Researcher: The surface this nanobody covers is mostly helical, with a few loops contributing. It belongs to a winged helix-turn-helix domain-containing protein from Phascolarctobacterium.

The target sequence is MSYVAPQKFHVKVRVYNEEIAFGKGIAQILALVQRRGSLAAAYKEMGMSSSKAWKILHRAEADLGYPLLKGVSGGAHGGGTVLTPEGEELLAKFTAFDHAVQSFAQATFQKVFGQGQEKQPKNPQ

The starting nanobody is QVQLVESGGGLAKPGGSLRLSCVATGTIGIINAMGWYRQAPGKDRELVAEIIGGRIKFYADSVKGRFTISRDDAKNAVYLQMSDLKSEDTAVYYCNINVLRNDGGYYYSEFYWGQGTRVTVSS

Numbering is sequential along each chain, with no antibody scheme. How do the two meet?

Modeller: Every structure and effect on binding here comes from computation, not experiment. Binder A33, E50, I52 and N98, drawn from all three CDR loops, surround target H99. Binder I30 lies on target Q28 and L32, and CDR3 also reaches target H10, K24, M46 and Q102.

Researcher: With that as the baseline, is predicted binding better after A to Q at binder position 33, L to Q at 100 and N to E at 102?

Modeller: No, it's far worse. The original residues contact target H99, K24 and Q28, and graze M46. The mutant has no reliable pose, so I can't single out a mutation.

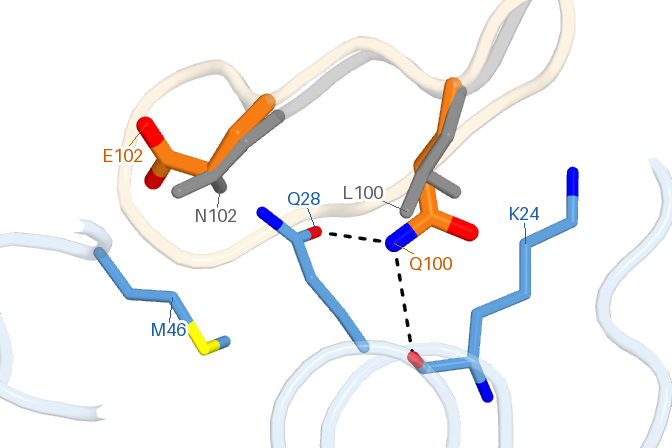
L to Q at 100 and N to E at 102 near target K24, Q28 and M46, with old side chains gray, new ones orange and target residues blue. Only one of the repeated predictions is pictured each time, with dashes for its possible hydrogen bonds; the description keeps to bonds found in a majority of the models.

Researcher: Are E to L at 50, N to D at 102 and S to T at 109 likely to strengthen binding?

Modeller: No, they're predicted to weaken it greatly. Binder E50 and S109 hydrogen-bond to target H99 and K24 respectively. Leucine's side chain can't keep the first bond, a possible cause, though the mutant's placement is uncertain.

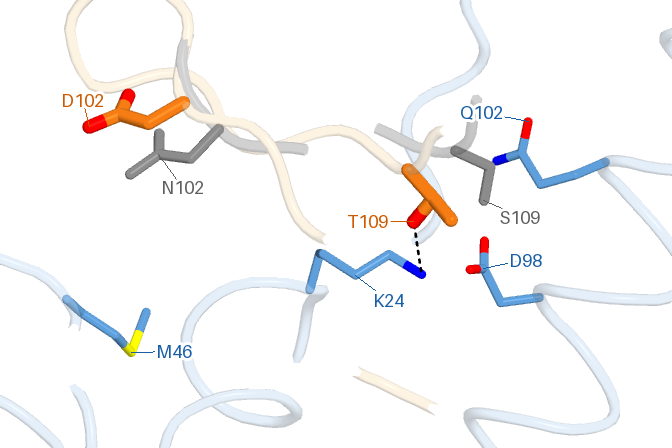
S to T at 109 and N to D at 102, with target K24, M46, D98 and Q102.

Researcher: Would A to M at 33 alone be a gain or a loss?

Modeller: A large predicted loss. Alanine's methyl group in CDR1 rests against target H99, and with methionine no convincing complex emerges. I infer there is little spare room.

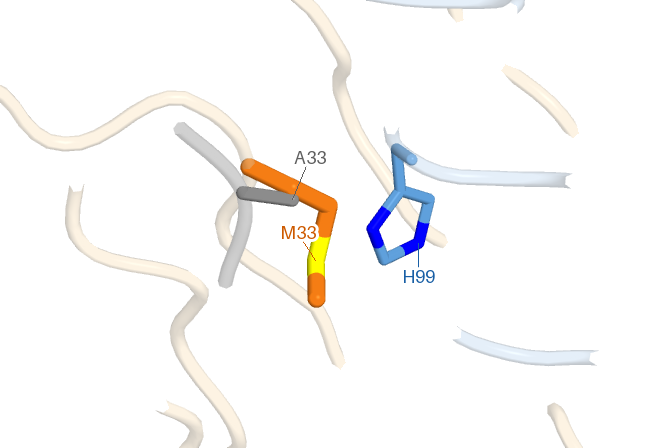
A to M at 33 beside target H99.

Researcher: Is modelled binding better after N to P at 98, S to Y at 109 and F to L at 111?

Modeller: No, much worse. In the baseline, N98 hydrogen-bonds to target H99, and F111 lies against target Q102 and S103. Proline removes the bonding amide and tyrosine may crowd position 109, but without a dependable pose that's conjecture.

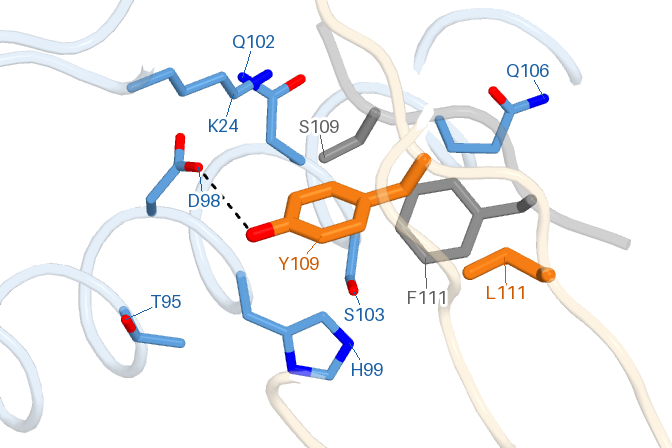
S to Y at 109 and F to L at 111, with target K24, H99, Q102 and S103.

Researcher: Are A to S at 33, N to D at 98 and F to Y at 111 likely to strengthen binding?

Modeller: No, the prediction is far weaker binding, with no settled pose. These are modest substitutions, but two alter contacts with target H99, whose surroundings may be sensitive to polarity and charge.

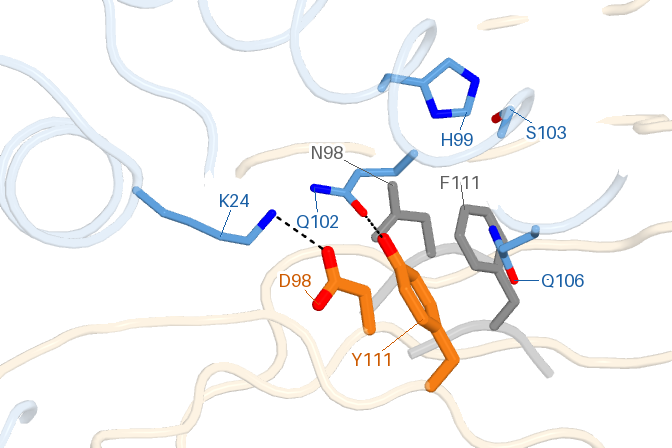
F to Y at 111 and N to D at 98, with target H99, Q102 and S103.

Researcher: Would N to R at 98, S to G at 109 and F to Y at 111 be a gain or a loss?

Modeller: A heavy computed loss. Arginine may be too long beside target H99, and glycine lacks serine's hydroxyl near target K24. The new contacts can't be assigned with confidence.

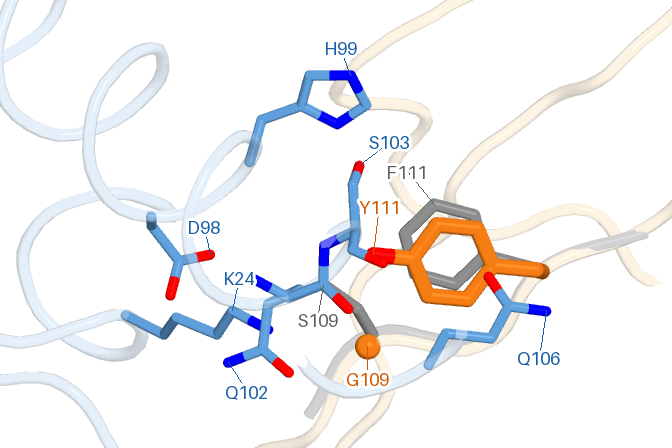
F to Y at 111 and S to G at 109, laid onto the baseline pose near target K24, H99 and Q102.

Researcher: Is predicted binding better after E to K at 50, R to K at 55 and N to L at 98?

Modeller: No, far worse. Binder R55 only grazes target E88 and A92, whereas E50 and N98 both hydrogen-bond to target H99. Reversing one's charge and making the other nonpolar seems the likelier cause, though no trustworthy pose confirms it.

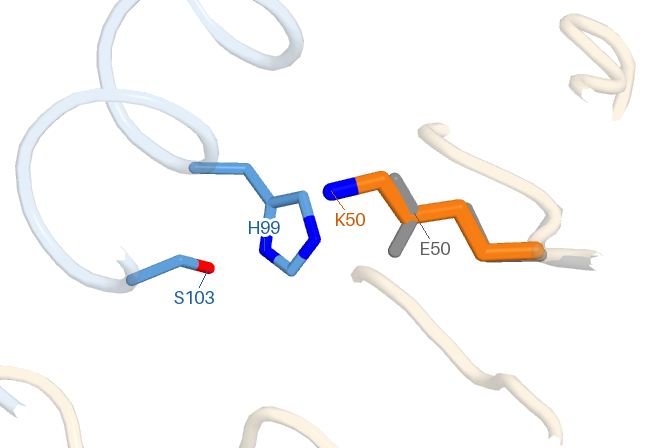
E to K at 50, laid onto the baseline pose near target H99 and S103.

Researcher: Is I to W at 30 likely to strengthen binding?

Modeller: Yes, the prediction says so. Isoleucine touches target Q28 and L32, while tryptophan also reaches A31 and R35, so its broad ring probably helps by covering more helix. Binder framework residue W113 also shifts from target P124 to P121. This mutant becomes the baseline.

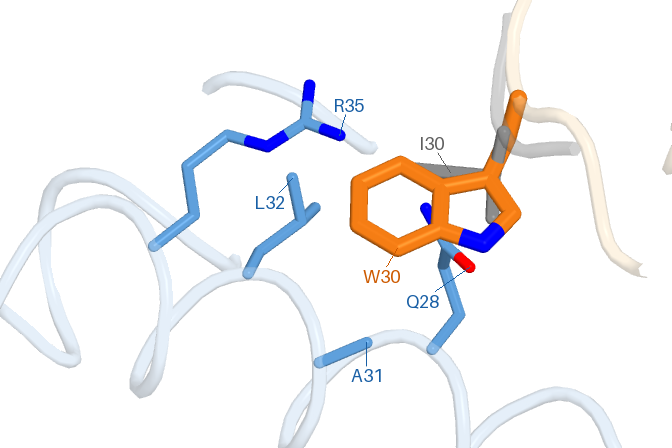
I to W at 30, with target Q28, A31, L32 and R35.

Researcher: Would Y to F at 106 be a gain or a loss?

Modeller: Neither, as predicted binding is about the same. This CDR3 tyrosine now rests on target K12, and phenylalanine touches both K12 and H10. The hydroxyl seems dispensable in this setting. The baseline keeps tyrosine.

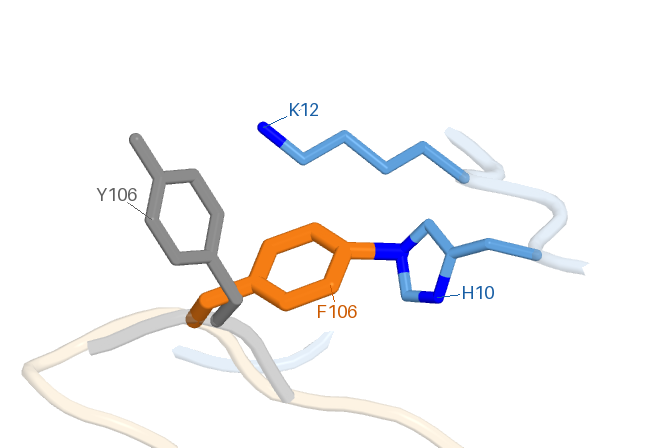
Y to F at 106, with target H10 and K12.

Researcher: Is modelled binding better after G to S at 53, R to K at 55 and Y to I at 107?

Modeller: No, much worse. Binder Y107 spans target K24, G25 and M46, but isoleucine keeps only K24. Position 55 leaves target A92, and 53 still just brushes target T95. Contacts elsewhere with target Q28, H99 and P121 go too. Lost packing plausibly outweighs a new hydrogen bond from binder N102 to the target's M46 backbone.

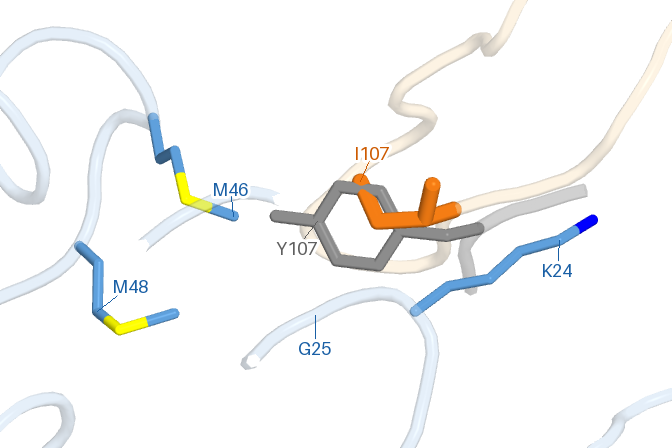
Y to I at 107, with target K24, G25, M46 and M48.

Researcher: Are W to I at 30, N to A at 32 and G to A at 53 likely to strengthen binding?

Modeller: Yes, stronger binding is predicted, making this the baseline. The pose shifts. Binder A53 in CDR2 settles against target A92 and T95, where glycine hardly made contact, while A32 stays marginal. Binder I30 keeps target A31, L32 and R35, and N102 bonds to the target's M46 backbone, although some packing on target K12, Q28 and S103 is lost. Since position 30 simply reverts, the advance over the start points to one or both alanines.

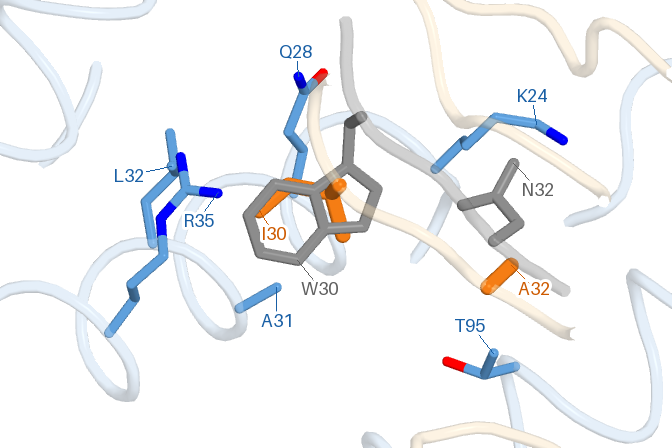
W to I at 30 and N to A at 32, with target Q28, A31, L32, R35 and T95.

Researcher: Would A to D at 32, Y to S at 108 and S to E at 109 be a gain or a loss?

Modeller: A large modelled loss. Binder A32 and Y108 only skim the target, while S109 bonds to target K24 and touches Q102. Glutamate may not fit there despite the lysine's opposite charge, but the pose is too uncertain to tell.

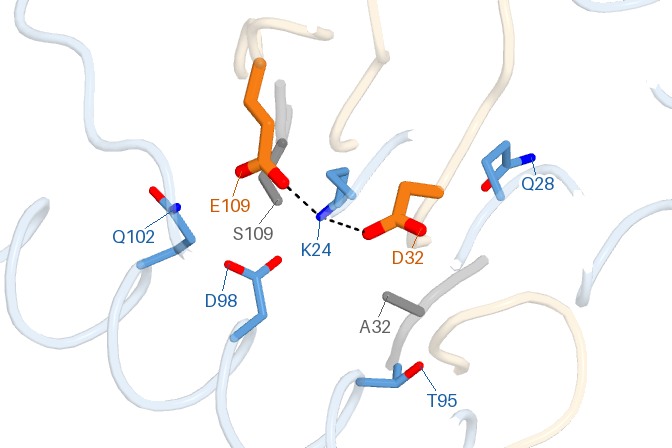
S to E at 109 and A to D at 32, with target K24, T95, D98 and Q102.

Researcher: Is predicted binding better after F to Y at 111 alone?

Modeller: No, far worse. Phenylalanine now sits against target Q102 and Q106, whereas tyrosine merely grazes target H99 and Q102. The added hydroxyl apparently keeps the ring from seating, which may also have hurt the earlier mutants carrying it.

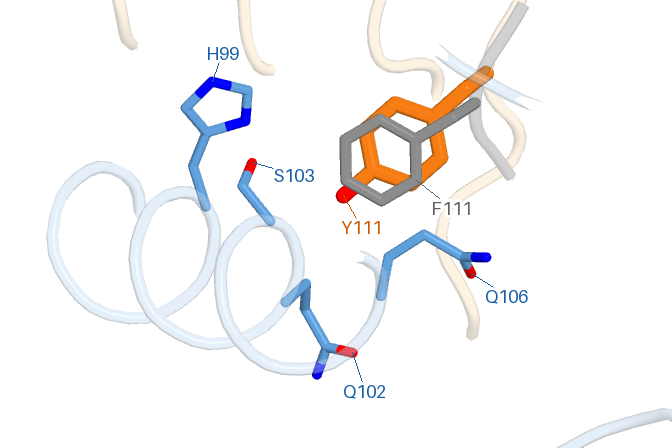
F to Y at 111, with target H99, Q102, S103 and Q106.

Researcher: Are I to L at 30, L to Q at 100 and Y to S at 112 likely to strengthen binding?

Modeller: Yes, that's the prediction, and all three enter the baseline. Binder L30 trades target R35 for Q28. Binder Q100 hydrogen-bonds to target K24, which leucine only leaned on, and touches Q28. Target Q28 also gains a bond to the binder's R101 backbone and contact with Y107. Neither residue at 112 makes steady contact. An amide plausibly suits this polar patch, but it is never tested alone, and it also appears in the much poorer mutant with Q33 and E102.

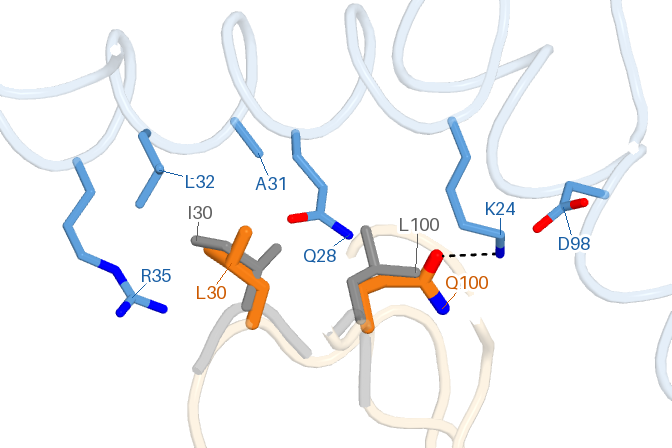
I to L at 30 and L to Q at 100, with target K24, Q28, A31 and L32.

Researcher: Would L to I at 30, N to Y at 102 and Y to N at 106 be a gain or a loss?

Modeller: A predicted loss. Target Q28 loses both its contact with binder position 30 and its bond to binder R101. Binder Y102 touches target M46 without asparagine's hydrogen bond, and N106 gives up tyrosine's bond and packing with target H10. Any of these could contribute.

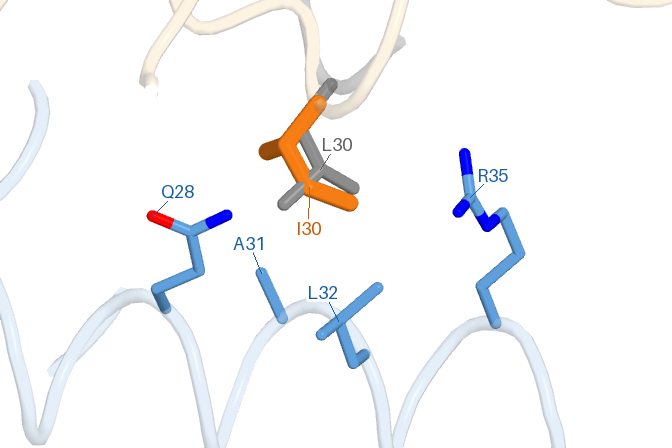
L to I at 30, with target Q28, A31, L32 and R35.

Researcher: Is modelled binding better after A to V at 33?

Modeller: No, it's worse. Valine still touches target H99, but binder I52 loses that contact and Y106 loses its bond to target H10. Binder F111 gains contact with target H99, and R55 bonds to the target's E88 backbone, apparently without compensating. Even modest bulk seems to disturb the neighbours.

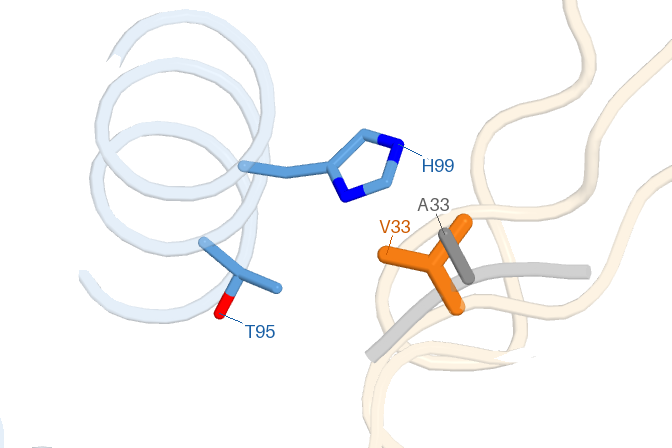
A to V at 33, with target T95 and H99.

Researcher: Which design comes out best overall?

Modeller: The one with I to L at 30, N to A at 32, G to A at 53, L to Q at 100 and Y to S at 112. It is predicted to bind far better than the start, with a confidently modelled interface.

Its sequence is QVQLVESGGGLAKPGGSLRLSCVATGTIGLIAAMGWYRQAPGKDRELVAEIIAGRIKFYADSVKGRFTISRDDAKNAVYLQMSDLKSEDTAVYYCNINVQRNDGGYYYSEFSWGQGTRVTVSS

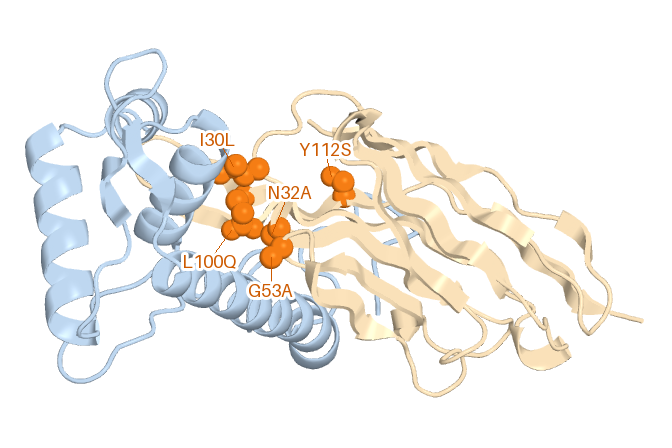
The final complex, with the target pale blue, the binder pale orange and side chains that differ from the start as orange spheres.

Researcher: What does this target want from a binder?

Modeller: Around target H99, the predictions favor a small alanine at binder position 33, nonpolar I52, and hydrogen bonds from E50 and N98. They favor a hydrophobic residue at 30 against target Q28, A31 and L32, alanine at 53 against target A92 and T95, and phenylalanine at 111 against target Q102. Binder R55 adds a salt bridge to target E89.

Target K24 pairs with the neutral, polar Q100 and S109 of the binder. Binder N102 bonds to the target's M46 backbone, while aromatic rings at 106 and 107 cover target H10 and the patch around G25 and M46. Many of these preferences rest on combined mutations and remain tentative.

The predictions argue most clearly against enlarging position 33 or adding a hydroxyl to the ring at 111. Less directly, they discourage replacing the hydrogen-bonding residues at 50, 98 and 109, or removing the ring at 107.